# Reading a Helical Interface: Worked Variants of a Minibinder on an ArsR-Type Domain

The target is an HTH arsR-type domain-containing protein from Apilactobacillus, a member of a family best known for DNA-binding transcriptional regulators. The binder covers a surface built mainly from two target helices, one near each end of the chain. That surface is mostly greasy, with leucine, isoleucine and phenylalanine side chains, but histidines and a lysine give it polar and charged spots. The binder is a 63-residue minibinder that lays two helices of its own against it. Everything below, structures and binding outcomes alike, is computed from models of the two proteins together; nothing has been measured.

Target sequence: MNTFKKGLKTLGRALNDETRINILYYLIQNGDTNVQTLVEHTQKSQTSISHHLRILTDSGLAKIQKQGRNHYYSISDKHVETILQILKDHFSE

Starting binder sequence: NEEEEPLEGETEEARMRRMELMMALEIYLEILRGQYESGEITKEEAEAAAASARESVRAKLAQ

Folding the sequences together gives this model.
Amino acid sequence: MNTFKKGLKTLGRALNDETRINILYYLIQNGDTNVQTLVEHTQKSQTSISHHLRILTDSGLAKIQKQGRNHYYSISDKHVETILQILKDHFSE
Amino acid sequence: NEEEEPLEGETEEARMRRMELMMALEIYLEILRGQYESGEITKEEAEAAAASARESVRAKLAQ
């Protein structure tokens, strides 16, 4: 199996969920965001949001920054943000 | 592919945009594959969406 295709399948699976897409576009628009804010925005349980965030950070789409006891999430970098915007603008329909 | 060489006359900005477009396309195709395998879309729908996405990227790269 091609190593490149394994990475693509991981990204494809991470992006094939409505809640995770909602989280990612929230992060693009709002920057560093904690779990409680995402719970309020998505109206999903904290356990569900934490699960989704782990998938997103493991895939490389999101990153975590610790400030003391607080954890903040954001898009991993500008290239990931651009790729996600392309996906939204040009392939969602 | 991450190691693609610059095209003749291509600026670094254009190369990065081309690489980002190609990555977005590949990811989208994998999403379509997953949707087909799960039964969310038919094979015909996946093929049509894939063809449209490839054409869209080709057109943007030709600009």
């Amino acid at each position: 199996m091609n190593t490149f295709k394994k990475g693509l399948k991981t990204l494809g699976r991470a992006l094939n969920d409505e809640t995770r897409i909602n989280i990612l576009y929230y992060l693009i628009q709002n920057g560093d965001t904690n779990v409680q804010t995402l719970v309020e925005h998505t109206q999903k349980s904290q356990t569900s949001i934490s699960h989704h965030l782990r998938i997103l950070t493991d895939s490389g789409l999101a990153k975590i920054q610790k400030q003391g006891r607080n954890h903040y999430y954001s898009i991993s970098d500008k290239h990931v943000e651009t790729i996600l915007q392309i996906l939204k603008d040009h392939f969602s329909e | 592919n991450e190691e693609e060489e610059p095209l003749e006359g291509e600026t670094e900005e254009a190369r990065m945009r081309r690489m980002e477009l190609m990555m977005a396309l590949e990811i989208y195709l994998e999403i379509l594959r997953g949707q087909y395998e799960s039964g969310e879309i038919t094979k015909e729908e996946a093929e049509a969406a894939a063809a449209s996405a490839r054409e869209s990227v080709r057109a943007k790269l030709a600009q």

On the target, the first helix contributes Phe4, Leu8, Lys9, Leu11, Gly12 and Leu15, with Asn16 in the loop just after it. The last helix contributes His79, Thr82, Ile83, Ile86, Leu87, His90 and Phe91. Binder helix 1 does most of the work. Its Glu20 hydrogen bonds to target His79 and lies against Thr82 and Ile83, while Leu21, Met23, Ala24, Ile27 and Ile31 fill the greasy middle. Glu26 and Glu30 rest on Leu8, and Tyr28 meets Phe91. From binder helix 2, Ala53 touches Phe91 and Lys60 hydrogen bonds to His90.

Each variant below is compared with the running best, which at first is the starting design.

## Tyr28Lys + Glu30Ala

Both replacements fall on binder helix 1, and together they send computed binding down by a large margin. In the running best, Tyr28 packs against target Phe91 and Glu30 against target Leu8. The model finds no dependable placement for the variant, so its new contacts cannot be read. Exchanging an aromatic ring for a charged chain beside Phe91 probably hurts, but the pair does not show how much each replacement contributes. The starting design remains the running best.

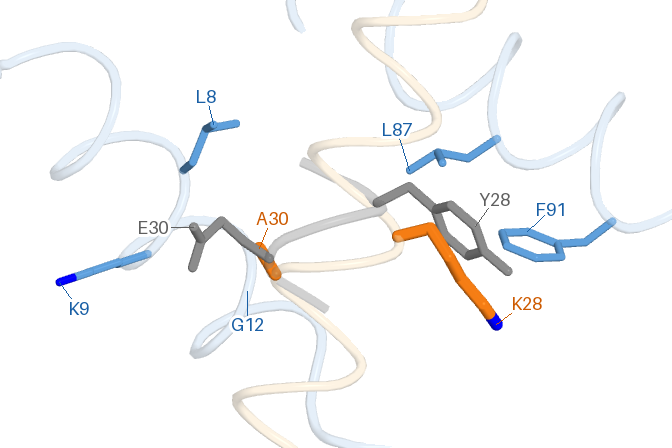
Close-up of Tyr28Lys + Glu30Ala, with the old side chains in gray, the new ones orange and target residues Leu8, Lys9, Gly12, Leu87 and Phe91 in blue. Here and below, any dashes link polar atoms that lie close in one sampled model; the text counts only contacts that most of the models share.

## Gln35Met + Glu40Ala

Gln35 sits late in binder helix 1 and Glu40 in the loop that follows; with both replaced, the variant ranks far lower in the prediction. Before the change, each makes only marginal contact with target Asn16. Afterward the complex has no trustworthy modeled arrangement. Both replacements remove polarity near a polar asparagine, which may matter, yet such slight contacts do not account for so large a fall. The running best is unchanged.

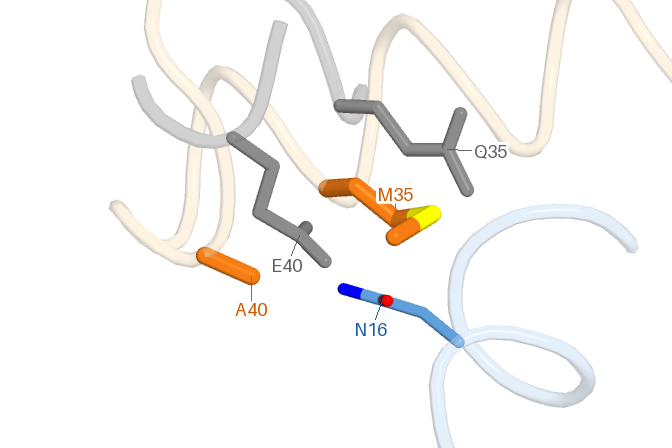
Close-up of Gln35Met + Glu40Ala beside target residue Asn16.

## Ile27Met

Ile27 lies in the middle of binder helix 1, facing the target's first helix. With methionine here, the variant comes out behind in the prediction, though not drastically. Isoleucine packs on target Leu11; methionine reaches Leu8, Leu11 and Ile83, and nearby Tyr28 gains contact with Leu87. The contacts therefore grow while the predicted binding falls, and they do not explain the result. It is a useful warning against judging a replacement by the number of neighbors it touches. Ile27 stays.

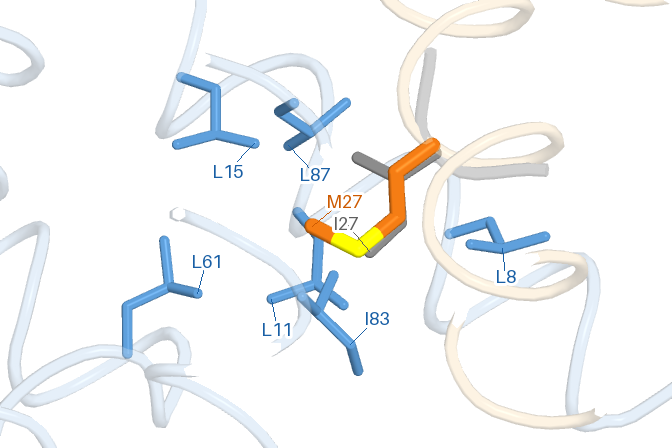
Close-up of Ile27Met among target residues Leu8, Leu11, Leu15, Leu61, Ile83 and Leu87.

## Glu30Asp

This replacement on binder helix 1 keeps the negative charge but shortens the side chain, and computed binding goes down. Glu30 rests on target Leu8. Asp30 instead lies against target Lys9, an apparently favorable pairing of opposite charges. The likeliest reading is that the shorter chain gives up the cover over Leu8 and that proximity to lysine does not repay the loss. The running best keeps Glu30.

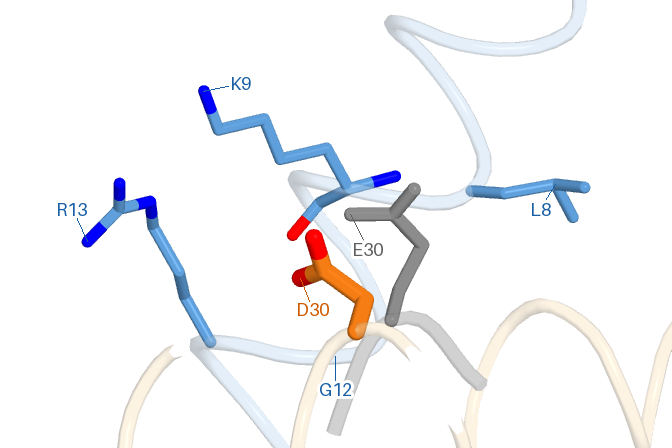
Close-up of Glu30Asp with target residues Leu8, Lys9, Gly12 and Arg13.

## Ile27Glu

At the same central position of binder helix 1, glutamate replaces isoleucine, and the variant ranks far lower. Ile27 had been packed on target Leu11. No reliable pose emerges with Glu27, so there are no new contacts to compare. The chemistry offers a plain inference: a negative charge is poorly suited to a pocket lined with leucines, where it gives up water and gains no partner. The running best carries on with isoleucine.

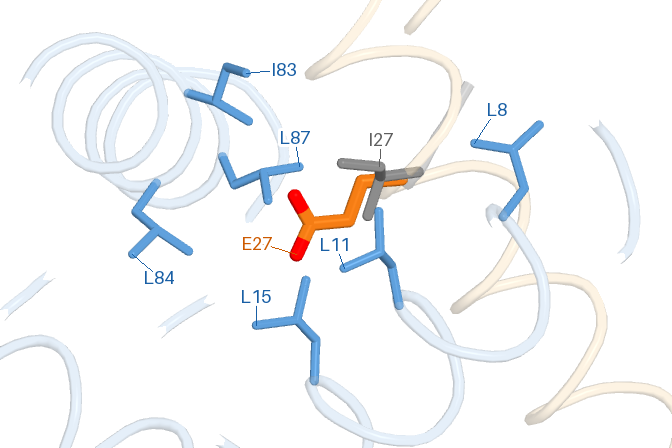
Close-up of Ile27Glu, laid onto the earlier design's pose, with target residues Leu8, Leu11, Leu15, Ile83, Leu84 and Leu87.

## Glu20Leu + Glu40Leu

One replacement is near the start of the binder's helix 1 contact surface, the other in the loop between helices. The prediction puts this variant far behind. Glu20 had a hydrogen bond to target His79 and packing on Thr82 and Ile83, whereas Glu40 only grazed Asn16. The variant yields no pose worth trusting. Leucine cannot hydrogen bond through its side chain, so losing the link to His79 is a plausible cause, although Glu40Leu may share in it. Neither replacement is kept.

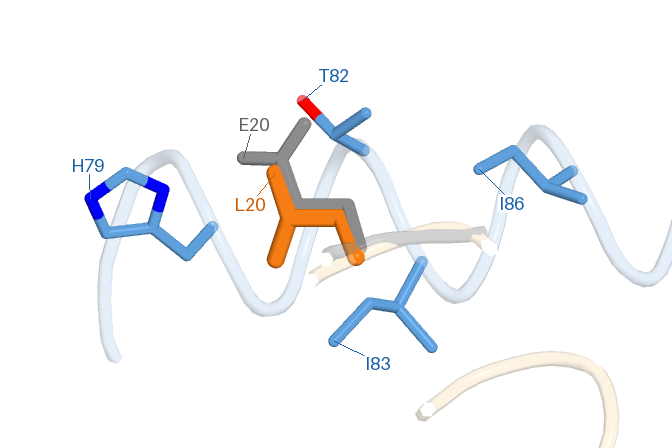
Close-up of Glu20Leu, laid onto the earlier design's pose, with target residues His79, Thr82, Ile83 and Ile86.

## Glu30Phe

Here a large aromatic ring takes the place of Glu30 on binder helix 1. Computed binding drops sharply. The glutamate packs on target Leu8, and one might expect phenylalanine to do so more fully, but the model cannot place this variant with any assurance. Bulk and the loss of negative charge near target Lys9 are both possible reasons. Glu30 remains in the running best.

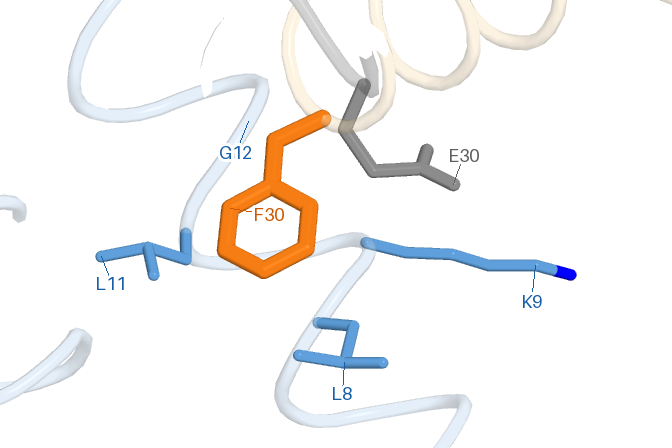
Close-up of Glu30Phe with target residues Leu8, Lys9, Leu11 and Gly12.

## Ile27Tyr + Lys60Trp

This variant changes the center of binder helix 1 and the far part of helix 2 at once, and it comes out far behind in the prediction. Ile27 packs on target Leu11, while Lys60 hydrogen bonds to and packs on target His90. With both replaced, the modeled interface is no longer well defined. Each new side chain is a bulky aromatic, which may be too large for its site, but the pair cannot assign the loss to either one. The running best stands.

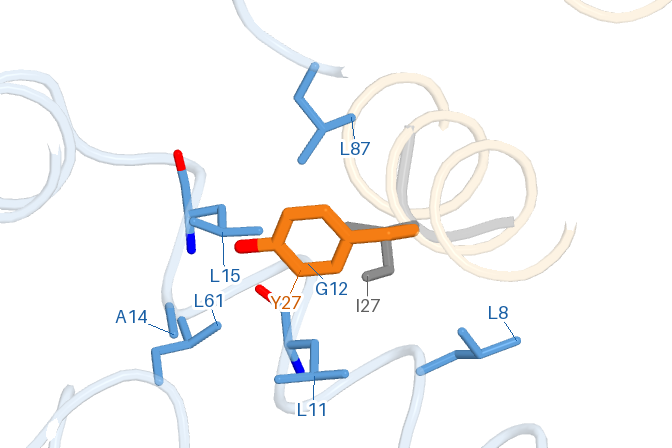
Close-up of Ile27Tyr, laid onto the earlier design's pose, with target residues Leu8, Leu11, Gly12, Ala14, Leu15, Leu61 and Leu87.

## Glu20His

On binder helix 1, histidine replaces the glutamate that faces target His79, and computed binding goes up by a large margin. The hydrogen bond to His79 survives, as does the packing on Thr82 and Ile83. What is new is that His20 also packs on His79 itself. A plausible reason is that the flat aromatic ring can both hydrogen bond and stack its surface against a neighbor, where glutamate offers mainly its charge. This variant becomes the running best, and His20 is carried forward.

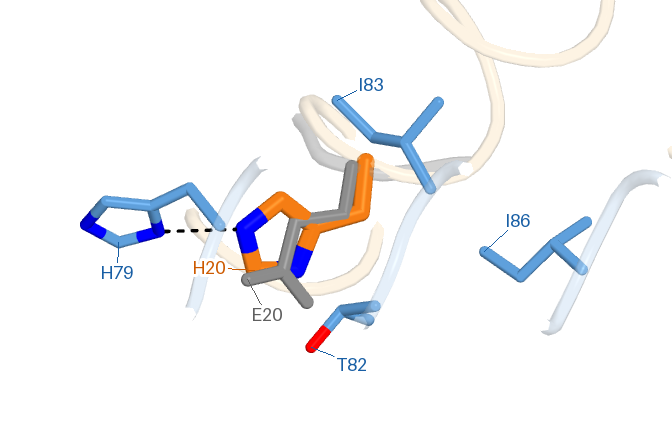
Close-up of Glu20His with target residues His79, Thr82, Ile83 and Ile86.

## Leu21Ser + Tyr28Trp

Made on the design with His20, this pair alters two more contact positions of binder helix 1. It ranks far lower. Leu21 packs on target Ile86, and Tyr28 on target Phe91; afterward no firm pose is available. Serine is small and polar, so it would be expected to leave Ile86 poorly covered. Whether tryptophan is tolerated at position 28 cannot be told from this result. The running best is still the Glu20His design.

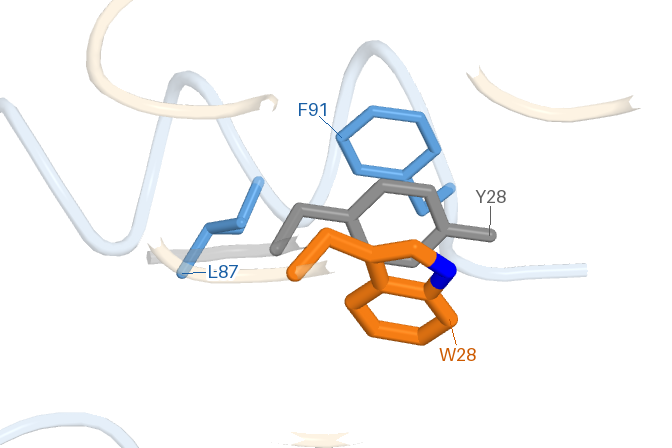
Close-up of Tyr28Trp with target residues Leu87 and Phe91.

## Glu26Pro

Glu26 sits within binder helix 1, against target Leu8. Proline in its place leaves the variant behind in the prediction. The new side chain still packs on Leu8 and adds Phe4, but Ala24 loses its contact with target Leu87. Proline lacks the backbone hydrogen that helices use for their internal hydrogen bonds, so a disturbed helix is the probable cost, outweighing the gain in local contact. Glu26 is retained.

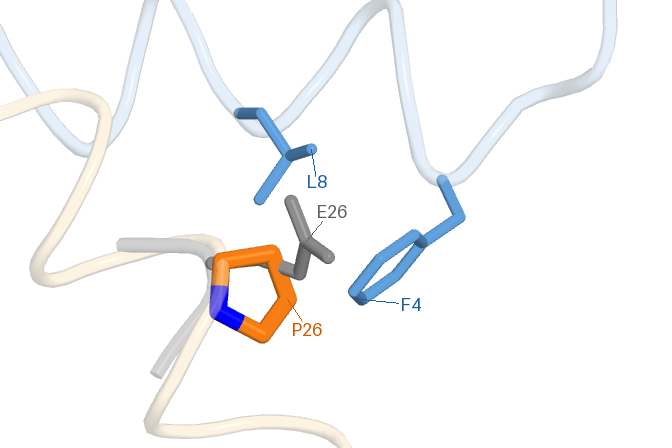
Close-up of Glu26Pro with target residues Phe4 and Leu8.

## Ser56Lys + Val57Ile

These neighbors lie on binder helix 2, near the end of the target's last helix. Together they raise computed binding, a plain gain. Ser56 had only a faint contact with target Phe91; Lys56 packs on that ring, and its side chain hydrogen bonds to the backbone of target His90. Ile57 keeps the contact with Phe91 that Val57 had. The longer lysine seems to bring new reach, though the two replacements were not separated, so the credit is shared. Both join His20 in the new running best.

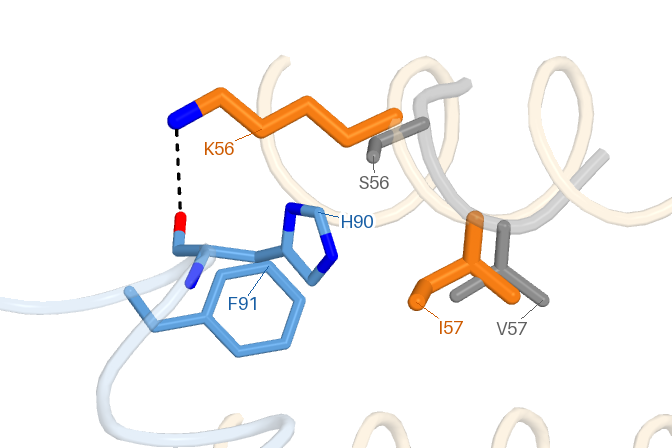
Close-up of Ser56Lys + Val57Ile with target residues His90 and Phe91.

## Glu30Leu

Leucine now replaces Glu30 on binder helix 1, and the variant falls far behind in the prediction. Locally it looks sound: Leu30 still packs on target Leu8 and adds Lys9. Elsewhere, His20 loses its packing on His79 and Lys56 its packing on Phe91. An inference that fits is that an uncharged, greasy side chain is a poor companion for the charged lysine, whatever it touches. The running best keeps glutamate.

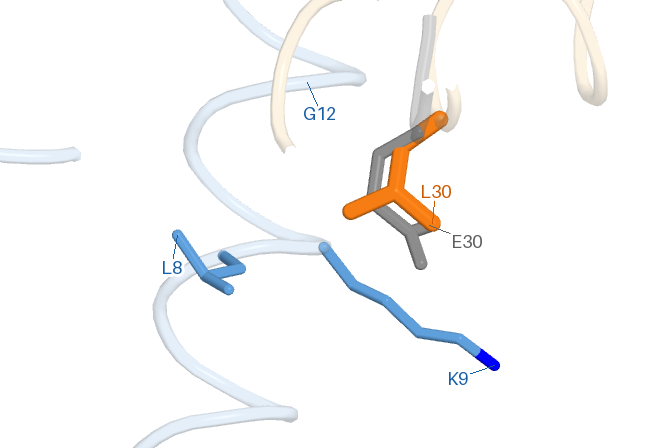
Close-up of Glu30Leu with target residues Leu8, Lys9 and Gly12.

## Glu4Tyr

Glu4 belongs to the loop ahead of binder helix 1. Replacing it with tyrosine leaves computed binding about level. Neither side chain has a steady contact with the target, which suits the flat result. Two contacts do vanish elsewhere, Ile27 with Leu8 and Lys56 with Phe91, without a visible penalty. With no advantage to carry forward, the running best is unaltered.

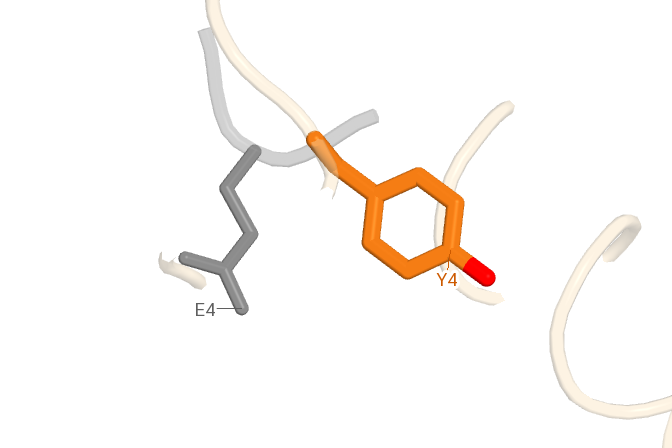
Close-up of Glu4Tyr, with no target residue close enough to be drawn.

## Ala24Arg + Ile27Val

Both positions sit on the buried face of binder helix 1. The pair brings a severe drop in predicted binding. In the running best, Ala24 packs on target Ile86 and Leu87, and Ile27 on Leu8 and Leu11. The variant has no settled pose. A long, charged arginine is hard to fit where a small alanine lies against greasy residues, so it is the likelier culprit, but valine's share is unknown. Ala24 and Ile27 both stay.

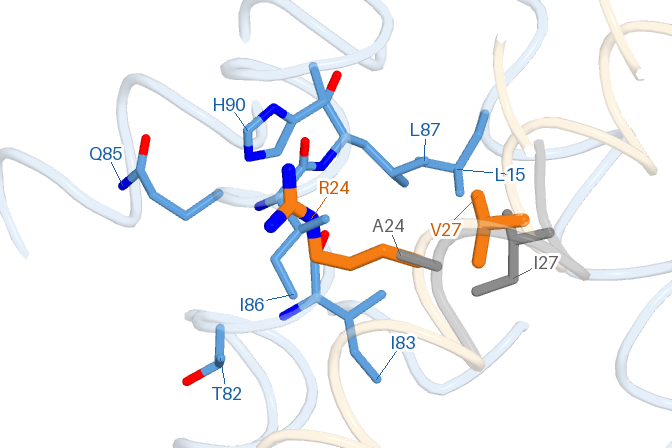
Close-up of Ala24Arg + Ile27Val, laid onto the earlier design's pose, with target residues Leu15, Thr82, Ile83, Gln85, Ile86, Leu87 and His90.

## Thr11Ser

This replacement trims a loop residue ahead of binder helix 1, and the prediction scarcely moves. Thr11 has no lasting contact with the target, and neither does Ser11. Ile27 loses its contact with Leu8, but that does not register in the outcome. A small change away from the interface would be expected to matter little. The running best is kept as it was.

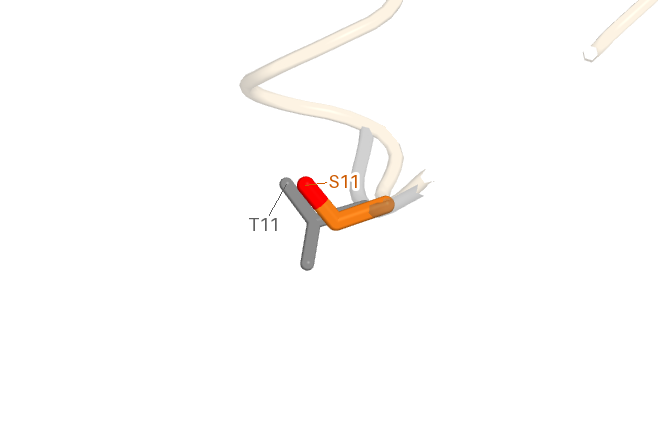
Close-up of Thr11Ser, with no target residue close enough to be drawn.

## Gln35Arg

Gln35, late in binder helix 1, hydrogen bonds to target Asn16 in the running best. Arginine there matches it in the prediction, neither ahead nor behind to any meaningful degree. Arg35 only skims Asn16, and Ile31 loses its contact with the same residue, while Glu30 gains packing on Lys9. The hydrogen bond at this edge therefore appears to carry little of the predicted binding. Gln35 is retained.

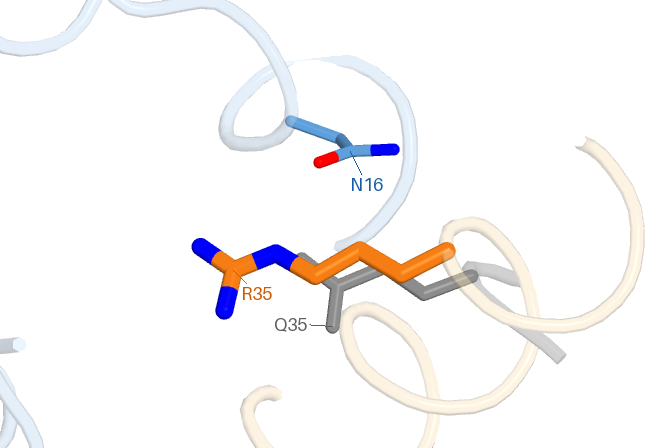
Close-up of Gln35Arg beside target residue Asn16.

## Arg15His + Gln35Arg

The same arginine is joined here by a histidine at position 15, early in binder helix 1, and computed binding again stays about where it was. Residue 15 has no steady target contact before or after. This time Arg35 does hydrogen bond to Asn16, Glu30 again gains Lys9, and Ile27 loses Leu8. With or without that hydrogen bond, arginine at 35 gives much the same prediction. The running best does not change.

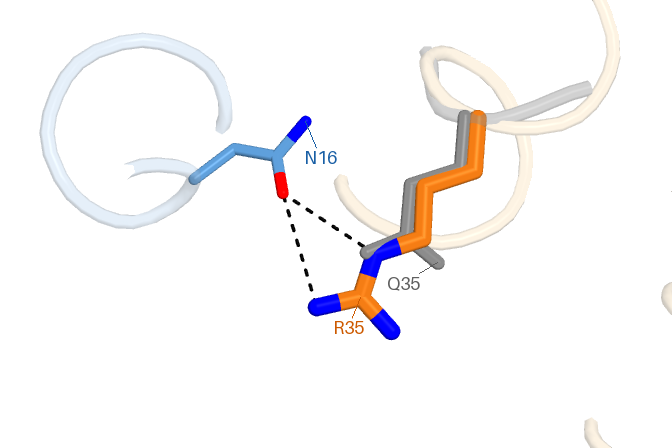
Close-up of Gln35Arg, from the variant that also carries Arg15His, beside target residue Asn16.

## Glu26Asp

Aspartate shortens Glu26 on binder helix 1 by one carbon, and the variant ranks level with the running best. Asp26 still packs on target Leu8, and Glu30 gains contact with Lys9. Keeping both the charge and the Leu8 contact probably explains why so little shifts. The replacement is not carried forward.

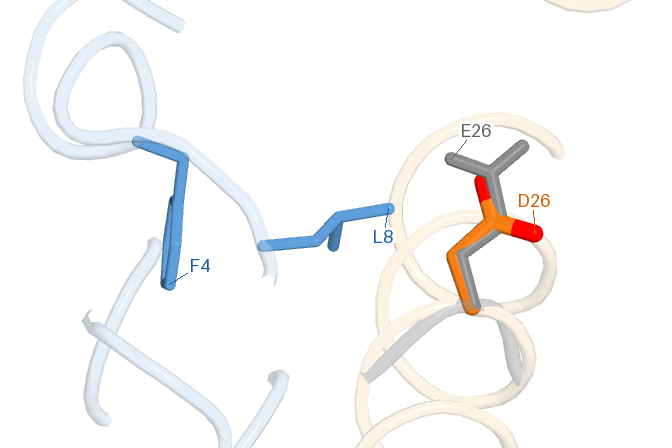
Close-up of Glu26Asp with target residues Phe4 and Leu8.

## The Overall Best Design

The overall best is the starting design with Glu20His, Ser56Lys and Val57Ile. It ranks far higher than the start in the prediction, and its modeled interface is well defined.

Final binder sequence: NEEEEPLEGETEEARMRRMHLMMALEIYLEILRGQYESGEITKEEAEAAAASAREKIRAKLAQ

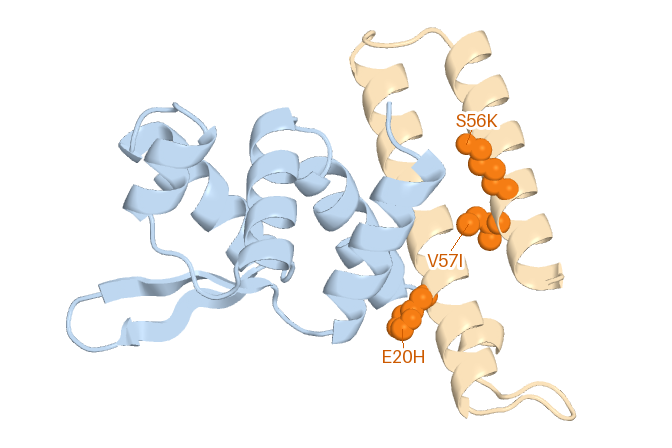
The whole final complex, with the target in pale blue, the binder in pale orange and the side chains that differ from the start as orange spheres.

## What This Target Wants from a Binder

The predictions favor a binder helix 1 with a greasy center and selected polar neighbors. At position 27, facing target Leu8 and Leu11, isoleucine is preferred: methionine ranks lower and glutamate far lower, while tyrosine and valine failed only in company with other replacements. Leu21 and small Ala24 suit the greasy stretch around Ile86 and Leu87, though serine and arginine there were likewise tested only in pairs. Tyr28 against Phe91 looks worth keeping, with the same reservation.

Position 20 should carry a side chain that can hydrogen bond to His79 and also pack on it, and histidine is the clearest single gain. Position 30, near Leu8 and Lys9, wants glutamate in particular: aspartate, leucine and phenylalanine each rank lower on their own. Position 26 accepts glutamate or aspartate but not proline, which is best kept out of the middle of this helix.

On binder helix 2, lysine at 56 with isoleucine at 57 is favored near His90 and Phe91, as a pair whose parts remain unseparated. Lys60 beside His90 is a sensible residue to hold, since the one variant lacking it did badly, though it also lacked Ile27. Position 35 tolerates glutamine or arginine, and the loop positions 4 and 11 appear to matter little.

The broader lesson is to avoid charge in the leucine-lined center, to avoid trading Glu30 for grease, and not to equate more contacts with better predicted binding.